Student: Here are the two partners, the antibody Fv being numbered straight along each chain, heavy (HC) and light (LC).
Target, a DUF3788 family protein from Blautia: MQVYFITLVVIGRKEMREAELLIPLCSDYVQTVFKNTKVGNGQKWLMIEGRDREILQDVFSLLQLRIGK
Starting Fv, HC then LC: VH: QVQLQESGPGLVKPSETLSLTCSVSGASFDSNLVIWIRQPAGKGLEWIGRFTDNGKTVYNPSLRSRVTMSVDTSKNQFSLKLTSVTAADTAVYYCARRYSRSTSSDRKEYWGQGTLVTVSS VL: DIQMTQSPATLSASVGDRVSITCRASQSKFGIQAWYQQKPGKAPKLLIYKNEFKASGVPSRFSGSGSGSEFTLTISSLQPDDFAIYYCQQLSYEIWTFGQGTKVEIK

Co-folded model of the target and the binder:
Amino acid sequence: MQVYFITLVVIGRKEMREAELLIPLCSDYVQTVFKNTKVGNGQKWLMIEGRDREILQDVFSLLQLRIGK
Amino acid sequence: QVQLQESGPGLVKPSETLSLTCSVSGASFDSNLVIWIRQPAGKGLEWIGRFTDNGKTVYNPSLRSRVTMSVDTSKNQFSLKLTSVTAADTAVYYCARRYSRSTSSDRKEYWGQGTLVTVSS
Amino acid sequence: DIQMTQSPATLSASVGDRVSITCRASQSKFGIQAWYQQKPGKAPKLLIYKNEFKASGVPSRFSGSGSGSEFTLTISSLQPDDFAIYYCQQLSYEIWTFGQGTKVEIK
Repeated sequence: MQVYFITLVVIGRKEMREAELLIPLCSDYVQTVFKNTKVGNGQKWLMIEGRDREILQDVFSLLQLRIGK
Repeated sequence: QVQLQESGPGLVKPSETLSLTCSVSGASFDSNLVIWIRQPAGKGLEWIGRFTDNGKTVYNPSLRSRVTMSVDTSKNQFSLKLTSVTAADTAVYYCARRYSRSTSSDRKEYWGQGTLVTVSS
Repeated sequence: DIQMTQSPATLSASVGDRVSITCRASQSKFGIQAWYQQKPGKAPKLLIYKNEFKASGVPSRFSGSGSGSEFTLTISSLQPDDFAIYYCQQLSYEIWTFGQGTKVEIK
């Protein structure tokens, strides 16, 4: 029905542990994306649809892990 | 409907080990949503610990040396042990399941009713 | 360690008042905030999660706001059912810390 913009969130080796601790606090959608995304070269490349404000906050939280490094 | 119930002895002697069990019913088992909290009479809430997504535990630093949490997935039971207790450990102990993420519409947290544990000779 | 400071410690107010409770974290690095209501003899009840989202069944008069190190719970028109103790909680990626609590009581 609706098409949303897609945000690409890269979780690298440096922030992977913190991301794994954060994911249980995220929405079901974001958790599912995290679990289904394969690790490539030590990284996860999360393709997250910005479906609503709660999911966008999850995206912001994950992006801050990388920015804060 | 998710239900949590704490159980264990109400009285523990100083220097002994406090042991509590949280039984979870009415939901799929997911240990990373279960936490332990305590509250001394007339005082604030103190987080004790949680499980991580990979099954490990994280504890409040002030309690880390004395606390152990575990899970029995076959019984949907979570255990809390606190060693070398003193009167300062007297509190109401709660287990809680953080709001479910298995459904996007279920934004409730589920708490047990709490169980008072008194540390006294 | 992240420390959470709530203010005020006690808030005396009348039915219909707009009231606000503030929670400050000692560090602004990362903060997912929750707010809880607790009445005597009862377990805490989640009001606000992830800074601003209301839990199921929470009346519209409750709202959460803030980011970084400062977060606010607002009750737009205080009702008799709202006289309780309120706790903030910071959920870092590892450590989950409660504030000291704010008692909201009848003036």
How does this starting design sit on the target?

Tutor: Mostly through LC, against helices of the target. LC Ile32, Leu91 and Trp96 pack on target Leu25, a greasy centre. Charges surround it: LC Lys50 forms salt bridges with target Glu54 and Asp58, LC Glu52 with target Arg53, and LC Glu94 with target Arg17. LC Phe53 lies across target Arg53, Glu54 and Gln57. HC adds Thr52 packing on target Leu21, Arg107 in a salt bridge with target Glu54, and CDR-H3 contacts near target Asp28. Keep in mind that these structures and binding effects are all a model's predictions; none is a measurement.

Student: Let's start in CDR-H3. HC Arg101 packs on target Gln31. What does the mutant R101P in HC do?

Tutor: The predicted effect is neutral, so the parent sequence stays as it is. Pro101 gives up Gln31 but packs on target Cys26 and Ser27, and its backbone hydrogen-bonds with the backbone of target Asp28. HC Asn32 also gains packing on target Pro24. Probably the new contacts roughly pay for the lost one.

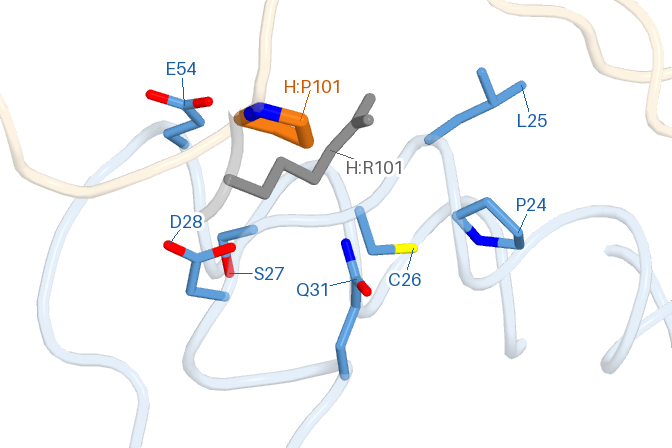
Close-up of R101P in HC, old side chain gray, new one orange and target residues blue, including Cys26, Ser27, Asp28 and Gln31. In every panel, a dashed line is a polar contact in that particular model; the text follows the consensus of the predictions, so the two can differ.

Student: Next door, HC Ser102 uses its backbone to hydrogen-bond to target Asp28. What about S102L in HC?

Tutor: No real change is predicted, and the parent sequence is kept. Leu102 only grazes Asp28, the backbone hydrogen bond is gone, and so is the salt bridge between HC Arg107 and target Glu54. Those losses would suggest a penalty, so the contacts don't explain the neutral result.

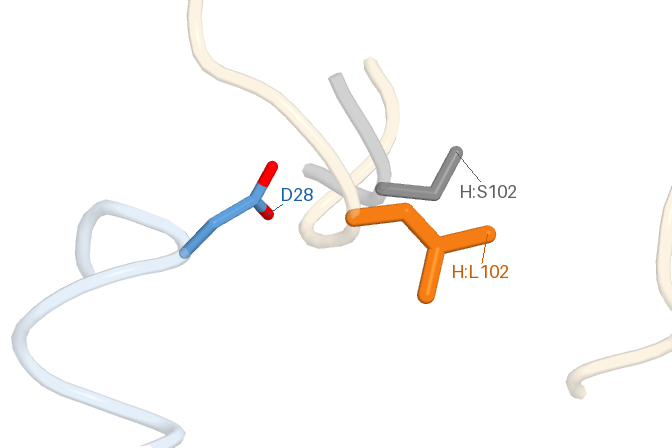
Close-up of S102L in HC beside target Asp28.

Student: Now two acids in LC: Glu52 in CDR-L2, paired with target Arg53, and Glu94 in CDR-L3, paired with target Arg17 and packed on Leu21. How does the mutant E52W+E94H fare?

Tutor: Its predicted effect is strongly negative, and the parent sequence is unchanged. The model can't place the mutant reliably, so the new contacts are unknown. What we do know is that both mutations remove a negative charge that faces an arginine, which is a likely reason for the drop. The two were made together, so their shares can't be separated.

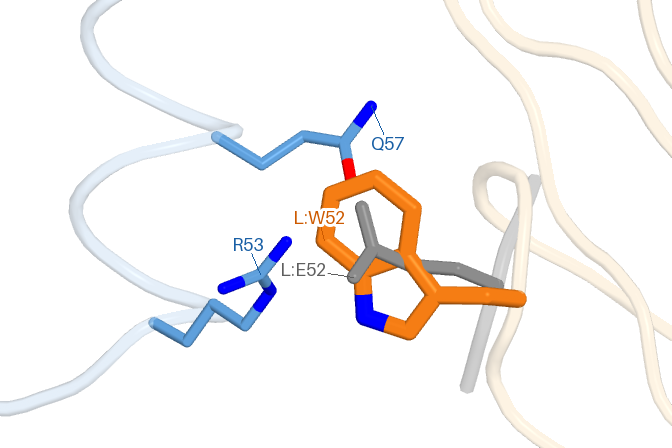
Close-up of E52W in LC, with target Arg53 and Gln57.

Student: HC Asp53, in CDR-H2, only brushes target Glu20 and Pro24. What does D53E do?

Tutor: Nothing noticeable: the predicted effect is neutral, and the parent sequence stands. Glu53 reaches slightly more of the target, grazing Ile23 and Gln31 as well as Glu20 and Pro24, but none of these is a firm contact. The charge is the same and only the length differs, which may be why so little happens.

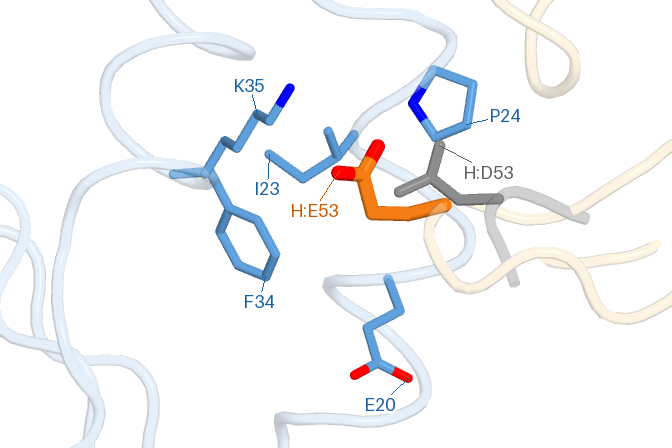
Close-up of D53E in HC, near target Glu20, Ile23 and Pro24.

Student: Two tryptophans now: HC Arg101 again, and LC Leu91, which packs on target Leu25. What is predicted for R101W in HC + L91W in LC?

Tutor: A negative effect, so neither mutation is carried forward. The modelled pose is not trustworthy enough to read new contacts from. One possible reason is size, since two bulky rings may not fit where an arginine and a leucine sat. Which of the two matters more is left open.

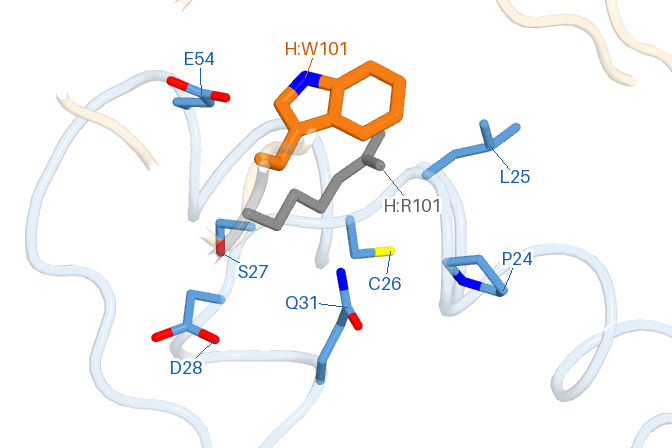
Close-up of R101W in HC, with target Leu25, Asp28 and Gln31 among the residues drawn.

Student: LC Phe53 in CDR-L2 packs on target Arg53, Glu54 and Gln57. Does F53W change anything?

Tutor: Hardly: the predicted effect is neutral, and Phe53 remains in the parent sequence. Trp53 still packs on Arg53 and Glu54, and it trades packing on Gln57 for a hydrogen bond to it. Elsewhere, LC Tyr93 loses its packing on target Leu21. A large aromatic ring is retained, which probably explains why this swap is tolerated.

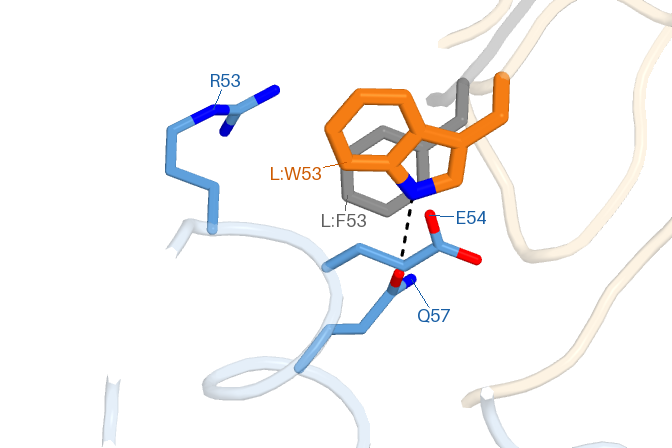
Close-up of F53W in LC, over target Arg53, Glu54 and Gln57.

Student: Back to HC Ser102, with its backbone hydrogen bond to target Asp28. How about S102V?

Tutor: Again the prediction is neutral, and the parent sequence doesn't move. Val102 makes no steady contact with the target, so the hydrogen bond to Asp28 is lost. As with leucine here, the model charges nothing for that loss; perhaps the bond contributes little in this version of the interface.

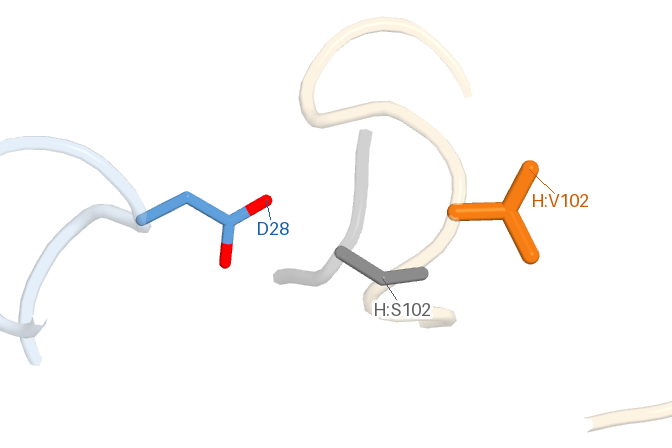
Close-up of S102V in HC beside target Asp28.

Student: The next mutant joins S100I in HC, in CDR-H3, with G31S in LC, in CDR-L1. Neither original residue has a steady target contact. What comes of it?

Tutor: The predicted effect is positive, and both mutations enter the parent sequence. The visible gains are thin: Ile100 grazes target Asp28 and Glu54, and Ser31 grazes target Gln64. These contacts don't account for the improvement, and we can't tell which mutation brings it.

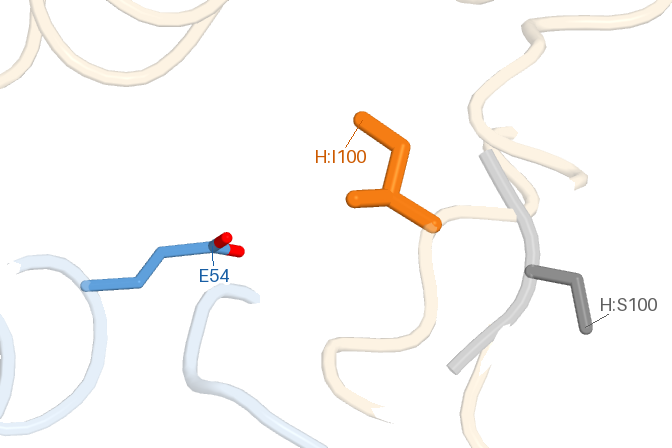
Close-up of S100I in HC, near target Glu54.

Student: On that new parent sequence, take S104P in HC with K29Y in LC. Ser104 and Lys29 both lack steady target contacts. Which way does this go?

Tutor: Positive, by prediction, so both mutations are carried forward. Pro104 still touches nothing, while the backbone of LC Tyr29 hydrogen-bonds to target Gln64. The side chain of HC Ser102 also gains a hydrogen bond to target Asp28. On the other side, HC Arg107 loses its salt bridge with target Glu54, LC Phe30 its packing on Gln64, and LC Tyr49 its packing on Glu54. That mixed tally doesn't explain the gain, and credit can't be divided between the two.

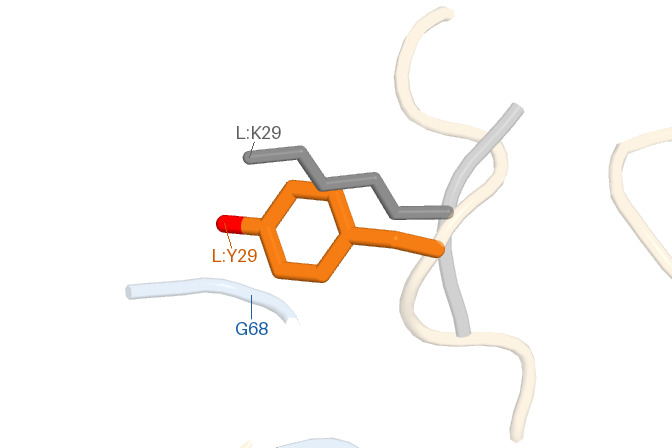
Close-up of K29Y in LC, with target Gly68 drawn.

Student: HC Val58, in CDR-H2, grazes target Leu21, and HC Thr103 touches nothing. What does V58D+T103G in HC do?

Tutor: It has a strongly negative predicted effect, and the parent sequence is kept. Asp58 just grazes target Arg17 and Leu21. HC Ser102 loses both of its hydrogen bonds to target Asp28, although HC Arg107 regains its salt bridge with Glu54 and HC Arg50 packs on Leu21. A charged acid beside a leucine is a plausible problem, but T103G may share the blame.

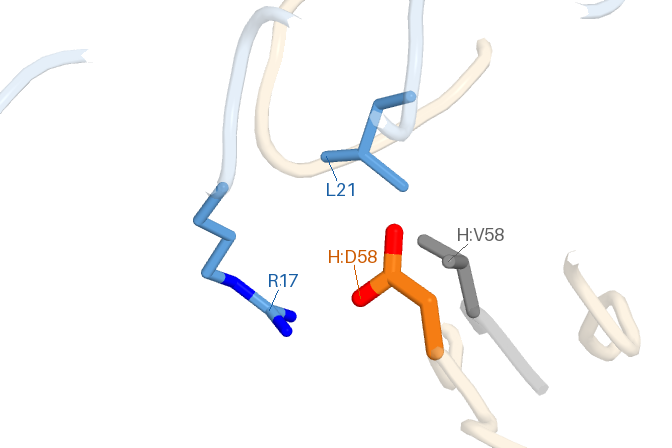
Close-up of V58D in HC, near target Arg17 and Leu21.

Student: And V58D in HC with F53Y in LC? Phe53 now packs on target Arg53 and Glu54.

Tutor: The predicted effect is strongly negative once more, and nothing is carried forward. No dependable pose comes out, so the new contacts can't be described. V58D is common to this mutant and the previous one, which makes it a suspect, though each time it has a partner. Tyr53 can't be judged from this result.

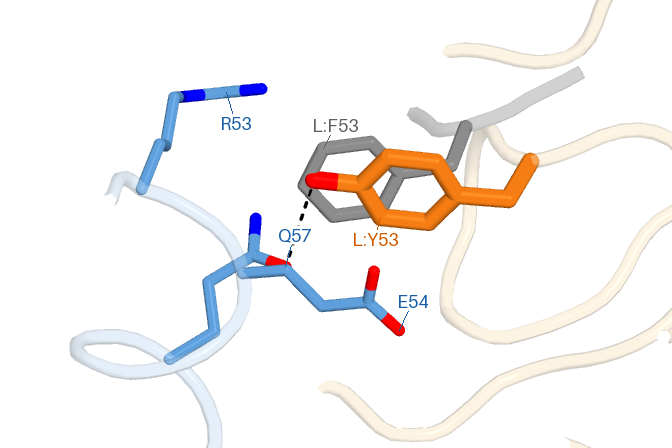
Close-up of F53Y in LC, with target Arg53, Glu54 and Gln57.

Student: R101P in HC returns, but now Arg101 packs on target Asp28 rather than Gln31. Does that matter?

Tutor: It seems to: this time the predicted effect is negative, and Arg101 stays in the parent sequence. Pro101 only grazes Asp28, and LC Tyr93 loses its contacts with target Glu18 and Leu21. The regained salt bridge from HC Arg107 to Glu54 doesn't compensate. A likely reason is that proline has no positive charge to offer Asp28.

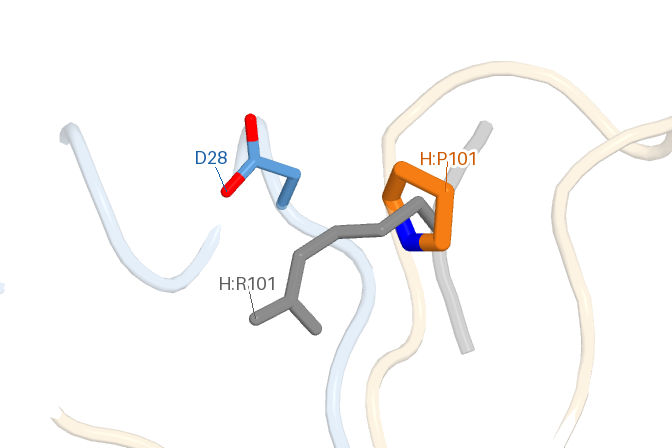
Close-up of R101P in HC, beside target Asp28.

Student: In CDR-L2, LC Asn51 grazes target Gln57 while Phe53 packs on Arg53 and Glu54. How does N51I+F53V do?

Tutor: The prediction is strongly negative, so the parent sequence keeps both residues. The mutant has no reliable pose. Valine is much smaller than phenylalanine and has no ring, so lost packing over Arg53 and Glu54 is a reasonable guess. N51I could contribute too.

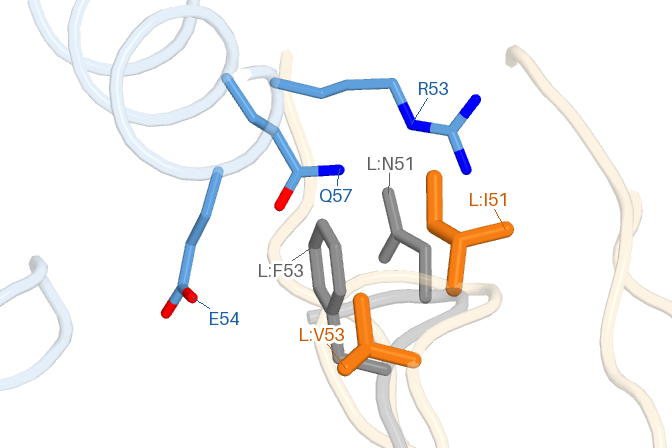
F53V and N51I in LC, laid onto the earlier design's pose, with target Arg53, Glu54 and Gln57.

Student: LC Phe30, in CDR-L1, packs on target Leu22. What about F30V alone?

Tutor: Here the predicted effect is positive, and F30V joins the parent sequence. Val30 itself makes no steady contact, but its neighbours do more: LC Tyr29 packs on target Gln64, and LC Ser31 packs on Ser61 and hydrogen-bonds through its backbone to Gln57. Some contacts from HC Arg50 and LC Tyr93 disappear. Perhaps the smaller side chain lets the loop settle better.

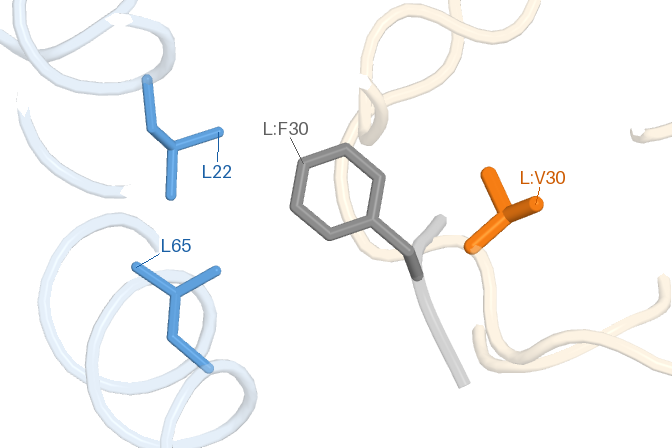
Close-up of F30V in LC, near target Leu22 and Leu65.

Student: Next is K56L in HC with F53Y in LC. Lys56 has no steady contact, and Phe53 packs on target Arg53, Glu54 and Gln57. What's the verdict?

Tutor: Negative, according to the model, and the parent sequence remains. Leu56 does pack on target Leu21, but HC Leu33 lets go of Pro24 and Leu25. Tyr53 keeps Glu54, adding a side-chain hydrogen bond to its backbone, yet loses its packing on Arg53 and Gln57. That narrower packing may hurt, though the pair can't be untangled.

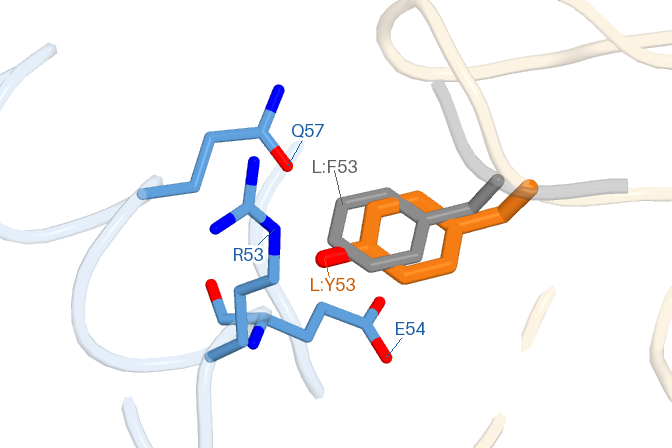
Close-up of F53Y in LC, with target Arg53, Glu54 and Gln57.

Student: LC Tyr29 now packs on target Gln64. What if it becomes glutamine, Y29Q?

Tutor: The predicted effect is negative, so Tyr29 stays. Gln29 makes no steady contact, and in HC, Leu33 loses its packing on target Leu25 and Arg101 its salt bridge with Asp28. As a single mutation, it suggests that the aromatic ring is worth having here.

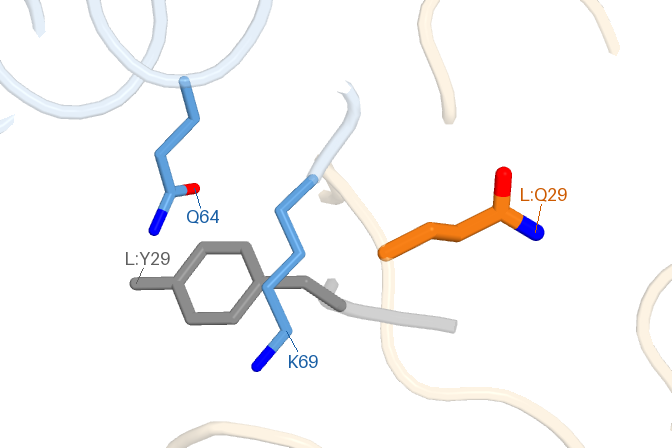
Close-up of Y29Q in LC, near target Gln64 and Lys69.

Student: And T57I+V58D in HC? Neither Thr57 nor Val58 has a steady contact at this stage.

Tutor: That mutant is also predicted to be negative, and the parent sequence holds. Ile57 touches nothing and Asp58 merely grazes target Leu21. HC Asn32 and Leu33 lose their packing on Pro24, and Leu33 also leaves Leu25; HC Arg107 regains Glu54. An acid near Leu21 again looks unhelpful, with T57I as a possible accomplice.

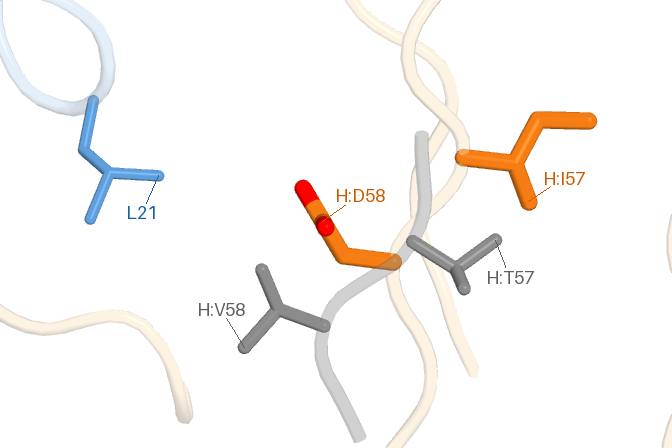
Close-up of V58D and T57I in HC, near target Leu21.

Student: So which design comes out on top?

Tutor: The parent sequence that F30V produced. It carries S100I+S104P in HC and K29Y+F30V+G31S in LC, and against the starting design its predicted effect is strongly positive.
Best design, HC then LC: VH: QVQLQESGPGLVKPSETLSLTCSVSGASFDSNLVIWIRQPAGKGLEWIGRFTDNGKTVYNPSLRSRVTMSVDTSKNQFSLKLTSVTAADTAVYYCARRYIRSTPSDRKEYWGQGTLVTVSS VL: DIQMTQSPATLSASVGDRVSITCRASQSYVSIQAWYQQKPGKAPKLLIYKNEFKASGVPSRFSGSGSGSEFTLTISSLQPDDFAIYYCQQLSYEIWTFGQGTKVEIK

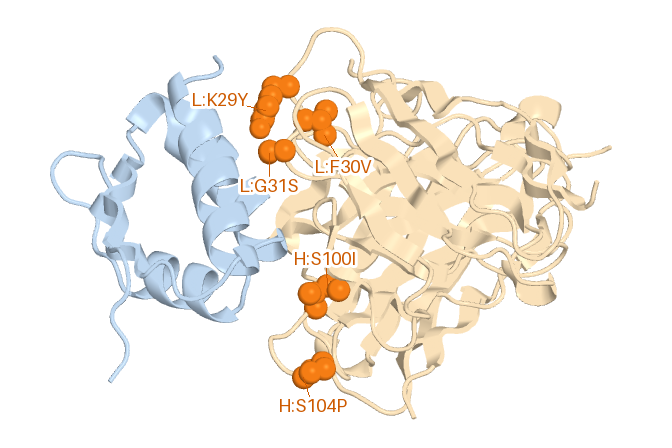
The whole final complex, target pale blue and binder pale orange, with the side chains that differ from the start as orange spheres.

Student: What, then, does this target want from a binder?

Tutor: The predictions favor a greasy centre ringed by matched charges. Around target Leu25, LC Ile32, Leu91 and Trp96 supply hydrophobic packing, helped by HC Leu33. Around that, LC Lys50 answers the acids Glu54 and Asp58, while LC Glu52 and Glu94 answer Arg53 and Arg17; removing both glutamates together is predicted to be very costly.

At LC 53, a large aromatic is favored: tryptophan matches phenylalanine, while tyrosine and valine appear only in losing pairs, so their own cost is uncertain. At LC 29, tyrosine beats glutamine, and at LC 30 valine beats phenylalanine, so more bulk isn't always better. HC Arg101 is worth keeping once it engages Asp28, although proline was tolerated in the starting design. HC Ser102 accepted leucine and valine there, but was not retested after its side chain began to bond with Asp28.

Avoid an acid at HC 58, near Leu21: all three mutants with V58D are predicted to be worse, though each had a partner. And treat S100I, G31S, S104P and K29Y as helpful pairs whose individual shares remain unknown.